# Designing a minibinder against BH3125

The target is the BH3125 protein from Bacillales.

Target sequence: MKVSSKGEYCLRALIILAKQPERRFTVHELSKHTLVPPPYLEKLLSQLRVLSYITSKRGKGGGYQLSRDARDISMGEVIRQLEGPLAPMSCVSVTSYQSCELEQGCLLKPLWGLVRDTVANVLDQTTLADLIENKLGQRKVK

Starting binder: DEDDDDEDLDYDEEDVEYLFLVWEALRSGGIGAGRRVAARNAKSPKQRRMARRTVRWYRRMRREERRRRQ

Predicted structure:
């Protein structure tokens, strides 16, 4: 599974803002923390503002700030809004190529369905607050 | 004239990699290093426009830092 660079960089910005939700950050400050170049970061922040995840204020003392409670921001929601459907990879499904139907469609389709559903479930149950509180790092498979 | 350059800034993955390369060079070595890296690695006129915008961002950042120290 690949997460697009756009999704990753937007999440980096949201994490920085969520750690200090009362503070406004300039593009340059966010660029320093995220390591994303300002011209690209500015486009990403504009998209996050249109989606109402952040607010902006112009002028001196201006910048970007988280607009929603981090506990209410699902990672699955954010990725879907920025990228579209999660893993829109048509399975090697009927709609894409017929060679998959002839050889592997029945036997592999349940596997890929389970993988997609598992990934989507993890992302949908993970909030921005879970990330900044480092709750995922404490999960272990025994 | 600068607005004309901004209309086509839809960044694909190669463009983003190029921006990262230029920006890191600017931060580590200043404008001269950044411009040299930008010129050596640009693969299109679009990327050259992106580099010019990136240099302008860097200059703005440096001017603001100088004002805050005064």
């Amino acid at each position: 599974m690949k997460v697009s660079s756009k999704g990753e960089y937007c999440l980096r910005a949201l994490i920085i803002l969520a750690k200090q939700p009362e503070r406004r950050f300039t593009v340059h400050e966010l660029s320093k923390h995220t390591l994303v170049p300002p011209p690209y970061l500015e486009k990403l922040l504009s998209q996050l503002r249109v989606l109402s995840y952040i607010t902006s204020k112009r002028g001196k003392g201006g910048g970007y700030q988280l607009s929603r409670d981090a506990r209410d921001i699902s990672m699955g929601e954010v990725i879907r809004q920025l990228e579209g459907p999660l893993a829109p990879m048509s399975c090697v499904s009927v709609t894409s190529y017929q060679s998959c139907e002839l050889e592997q469609g029945c036997l592999l389709k349940p596997l890929w369905g389970l993988v997609r559903d598992t990934v989507a479930n993890v992302l949908d149950q993970t909030t921005l607050a879970d990330l900044i509180e480092n709750k995922l790092g404490q999960r272990k498979v025994k | 004239d600068e607005d004309d350059d901004d209309e086509d800034l839809d960044y694909d993955e190669e463009d983003v990699e190029y921006l990262f390369l230029v920006w890191e060079a600017l931060r580590s070595g200043g404008i001269g290093a950044g411009r040299r890296v930008a010129a050596r690695n640009a693969k299109s006129p679009k990327q050259r426009r992106m580099a010019r915008r990136t240099v302008r961002w860097y200059r703005r950042m440096r001017r603001e830092e100088r004002r805050r120290r005064q």

All structures and outcomes here are a model's predictions, plausible but untested by experiment.

## Helix 1 and the loop before it

Problem: How does the binder fare with W23→F?

Solution: It scores far below the starting design, which remains the running best. W23, in helix 1, packs against target P37 and P38, but the mutant has no reliable predicted placement. Prolines stack well on aromatic faces, and phenylalanine's may be too small here.

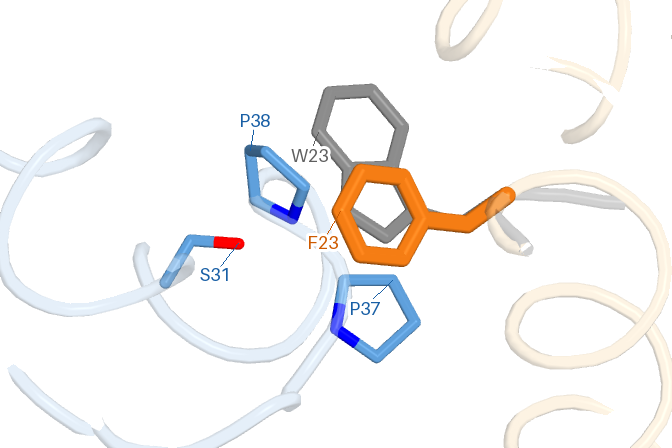
W23→F overlaid on the earlier pose near target S31, P37 and P38, with the old side chain gray, the new one orange and target residues blue. Only one of the repeated predictions is pictured each time, with dashes for its possible hydrogen bonds; a bond that most other predictions lack is treated as absent in the text.

Problem: What does W23→M do at the same position?

Solution: This mutant also scores far below the running best. Methionine is hydrophobic but flexible, with no ring to lay over the target's prolines, which may be why the model cannot settle on a complex.

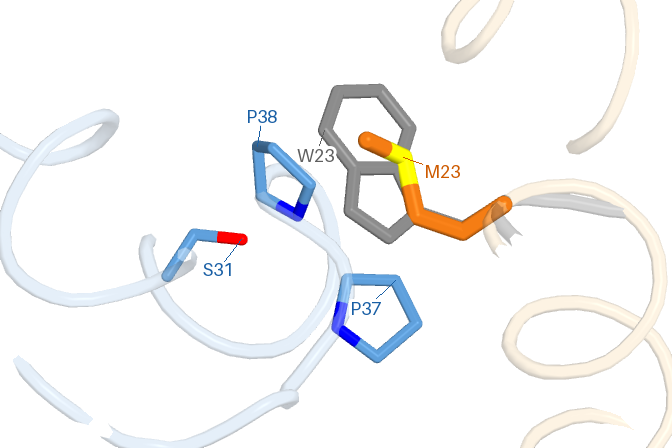
W23→M overlaid on the earlier pose, beside target S31, P37 and P38.

Problem: What follows from L9→V in the binder's loop?

Solution: The mutant scores level with the running best and is not kept. Both residues make a backbone hydrogen bond to target K43, so the side chain probably matters little. Elsewhere, binder R68 comes close to the like-charged target K32.

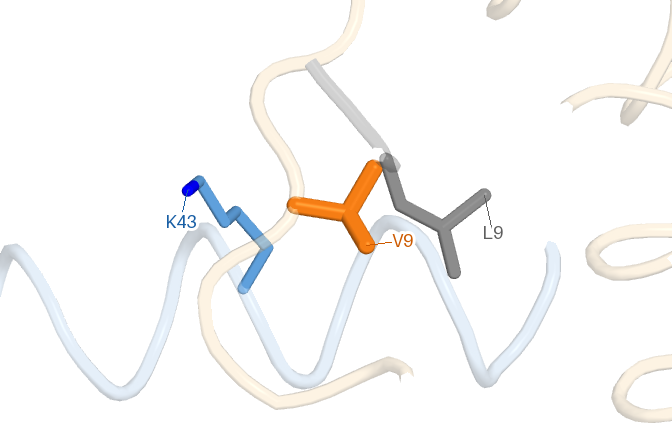
L9→V with target K43.

Problem: How does helix 1 respond to V16→G?

Solution: The result scores far below the running best. V16 rests against target Y40, whereas the mutant cannot be placed with confidence. Glycine removes the side chain and tends to loosen helices, and either could be responsible.

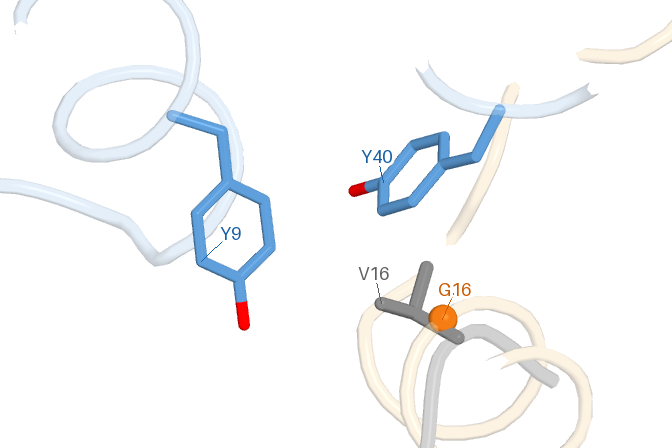
V16→G with target Y9 and Y40.

Problem: What happens with L19→V, a turn further along?

Solution: It scores above the running best and takes its place. Leucine and valine both touch target P37, so the contacts do not explain the gain. A shorter side chain may simply fit more easily.

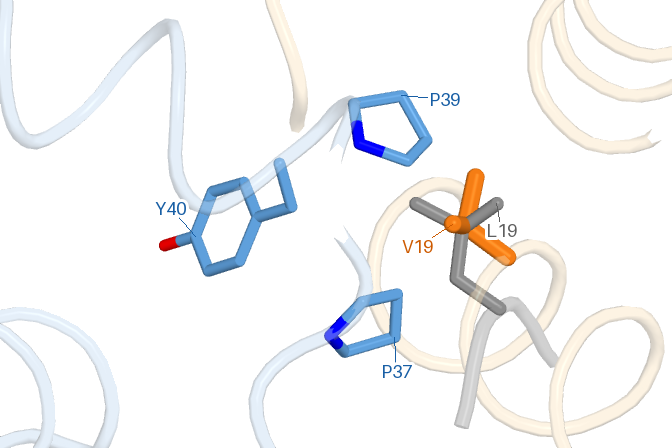
L19→V with target P37, P39 and Y40.

Problem: What is the effect of Y11→H in the loop?

Solution: This mutant scores far below the running best. Y11 lies against target Y40 and K43, and with histidine no dependable arrangement emerges. The smaller, more polar ring probably covers the tyrosine and the lysine's carbon chain less well.

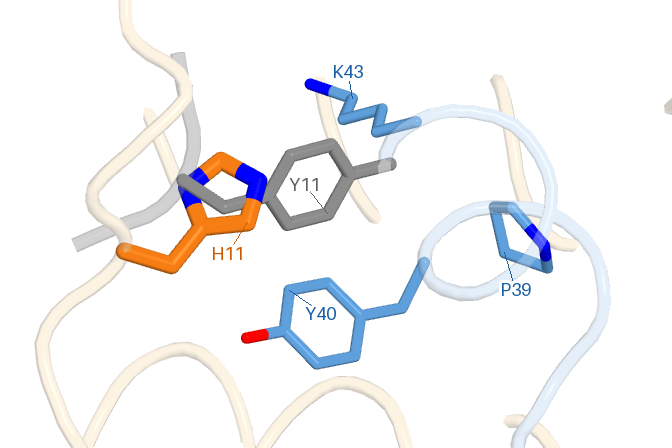
Y11→H with target P39, Y40 and K43.

Problem: Where does W23→Y leave the design?

Solution: It scores far below the running best, with its position on the target uncertain. Tyrosine, like phenylalanine, offers a single ring, suggesting that target P37 and P38 need tryptophan's broader surface.

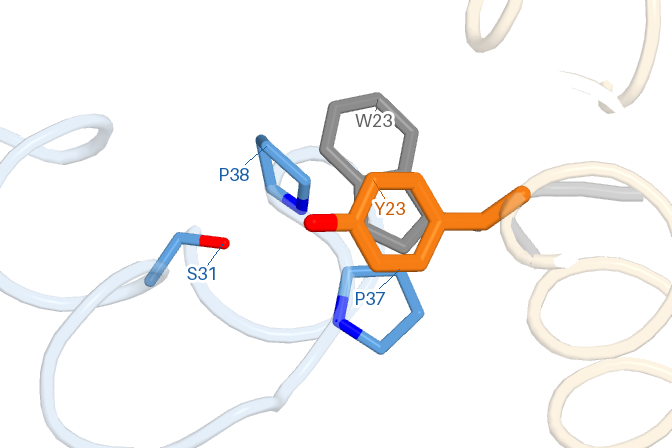
W23→Y overlaid on the earlier pose, beside target S31, P37 and P38.

## Helix 3 and the target's H28

Problem: What comes of R53→Q + M61→W?

Solution: The pair scores about even with the running best and is set aside. R53 packs against target P39 and forms a salt bridge with target E42, while the neutral Q53 holds no lasting contact. W61 meets target H28 as methionine did, and binder E65 gains a hydrogen bond to that histidine. A loss and a gain may cancel, but neither edit is tested alone.

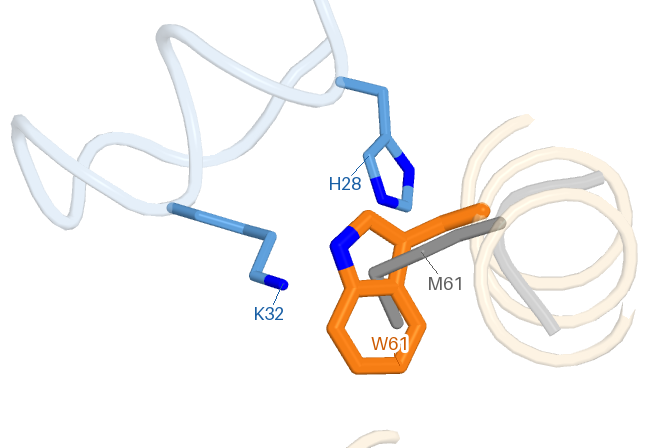
M61→W with target H28 and K32.

Problem: How does the charge reversal R68→E turn out?

Solution: It scores above the running best and is carried forward with V19. R68 forms a salt bridge with target E29, yet E68 has no persistent partner, so direct contacts do not account for the improvement. An acidic helix end may better suit the nearby positive charge of target K32.

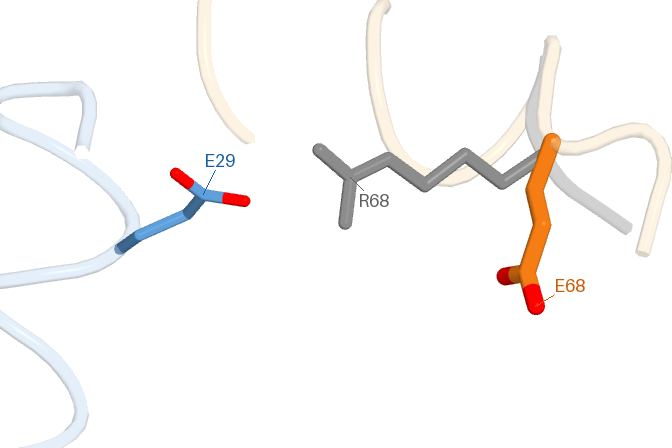
R68→E with target E29.

Problem: What does E65→A do to the new running best?

Solution: The mutant scores far below it. E65 leans on target H28 and forms a salt bridge with target K32. Alanine keeps neither contact and the binder shifts, which suggests that the glutamate anchors this end of helix 3.

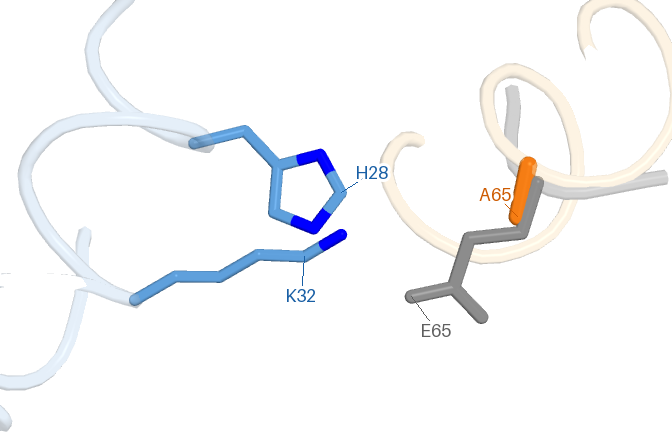
E65→A with target H28 and K32.

Problem: How do W57→S + E64→N fare together?

Solution: They score below the running best. W57 spans target V27, P38, P39 and E42, while serine reaches only the prolines. E64's hydrogen bond to target H28 gives way to a glancing contact from the shorter asparagine. Either loss could contribute.

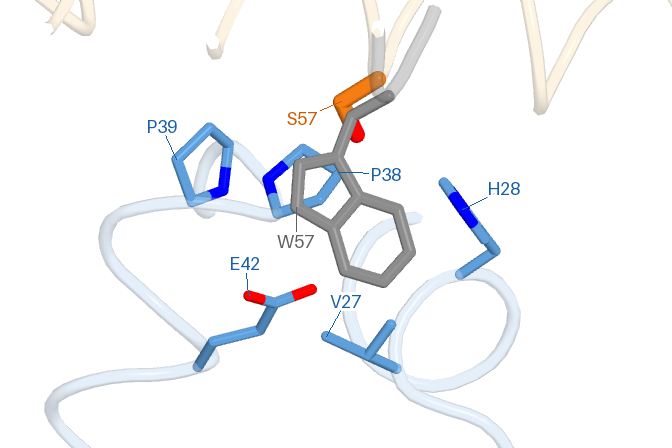
W57→S with target V27, H28, P38, P39 and E42.

## Around the target's prolines and Y40

Problem: What results from Y11→H + F20→L?

Solution: This mutant scores far below the running best and has no convincing predicted complex. Before the edits, Y11 covers target Y40 and K43, and F20, in helix 1, covers target Y9, V36 and P37. Y11→H alone has already had a similar effect, so leucine's share is unknown.

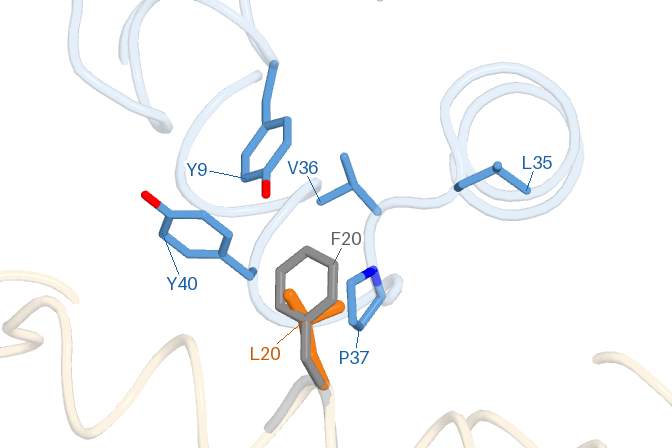
F20→L overlaid on the earlier pose, beside target Y9, L35, V36, P37 and Y40.

Problem: How does W23→I compare?

Solution: It scores far below the running best, and the model cannot place it reliably. Isoleucine is compact and branched, and presumably cannot reproduce tryptophan's flat cover over target P37 and P38.

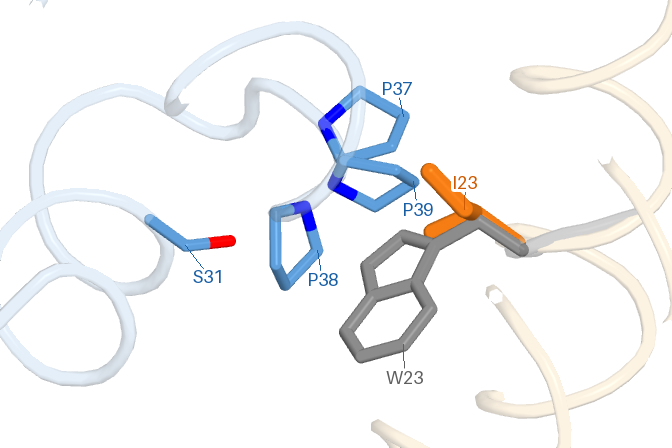
W23→I overlaid on the earlier pose, beside target S31, P37, P38 and P39.

Problem: What does the polar edit V19→S bring?

Solution: The mutant scores on a par with the running best, so valine stays. Serine only grazes target P37, while binder F20 picks up a contact with target Y40. Given that valine outdoes leucine, small size may matter more here than hydrophobicity.

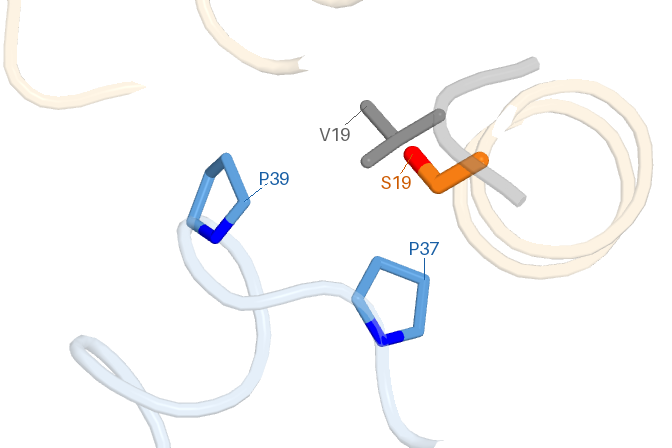
V19→S with target P37 and P39.

Problem: What happens with W57→M in helix 3?

Solution: It scores about the same as the running best and is not adopted. Methionine keeps target P38 and P39 but gives up V27 and E42, and binder E65 stops packing against target H28. The proline contacts seem sufficient. Serine keeps them too, so the earlier drop with W57→S + E64→N may reflect serine's small size or the loss of E64.

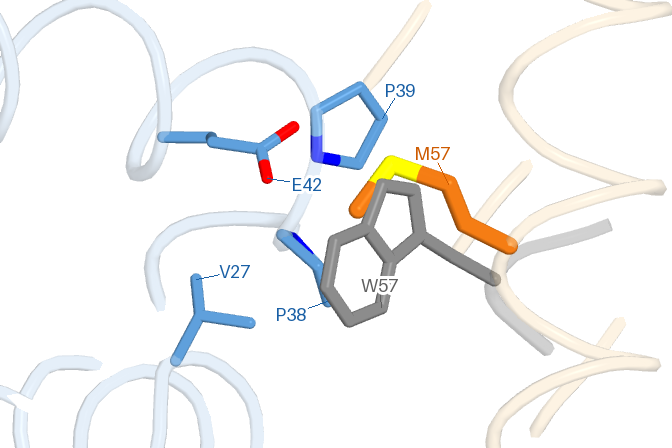
W57→M with target V27, P38, P39 and E42.

## The target's N-terminal region and H28

Problem: What is the outcome of E17→P + M61→W?

Solution: The pair scores above the running best and replaces it. Position 17, in helix 1, has no stable target contact as either residue, and W61 sits against target H28 as M61 did. Binder E13 now packs against target S4 and S5 and hydrogen bonds to the S5 backbone. Meanwhile, binder F20 leaves target V36, and binder E65 no longer packs against target H28. Proline may reshape the start of helix 1 and reposition E13, but neither edit can be credited separately.

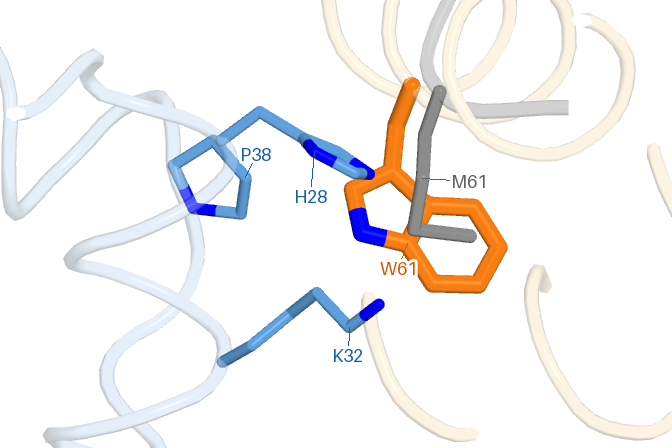
M61→W with target H28, K32 and P38.

## What the target wants

The overall best carries E17→P + L19→V + M61→W + R68→E. It scores far above the starting design, with a confidently predicted interface.

Final binder: DEDDDDEDLDYDEEDVPYVFLVWEALRSGGIGAGRRVAARNAKSPKQRRMARRTVRWYRRWRREERRERQ

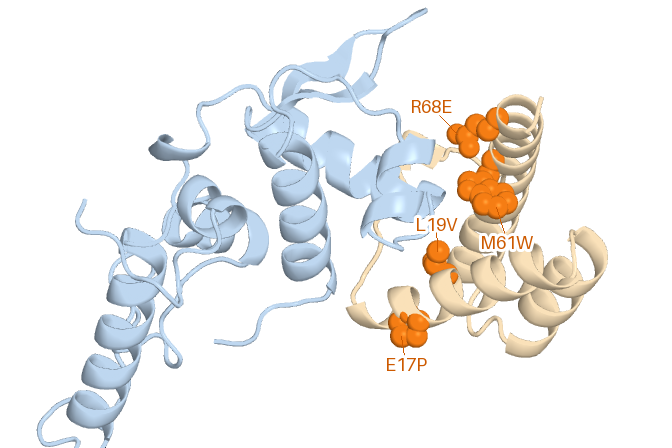
The final complex, with the target pale blue, the binder pale orange and side chains that differ from the start as orange spheres.

The predictions favor covering the target's P37, P38, P39 and Y40. Binder position 23 needs tryptophan, as every replacement tried scores far below it. Y11 and V16 should stay against target Y40, with histidine at 11 and glycine at 16 avoided. F20 contacts target Y9 and P37, though it is never edited alone. Position 19 favors a small side chain over leucine, and position 57 accepts tryptophan or methionine.

Around that core, the predictions favor an acidic end to helix 3 facing target H28 and K32. E65 should not be trimmed to alanine, and glutamate is preferred to arginine at 68. In the final model, both hydrogen bond to H28 and form salt bridges with K32, while binder W61 and E64 pack against H28. Binder R53 pairs with target E42 and binder E13 hydrogen bonds to target S5 and K6, although their individual importance remains untested.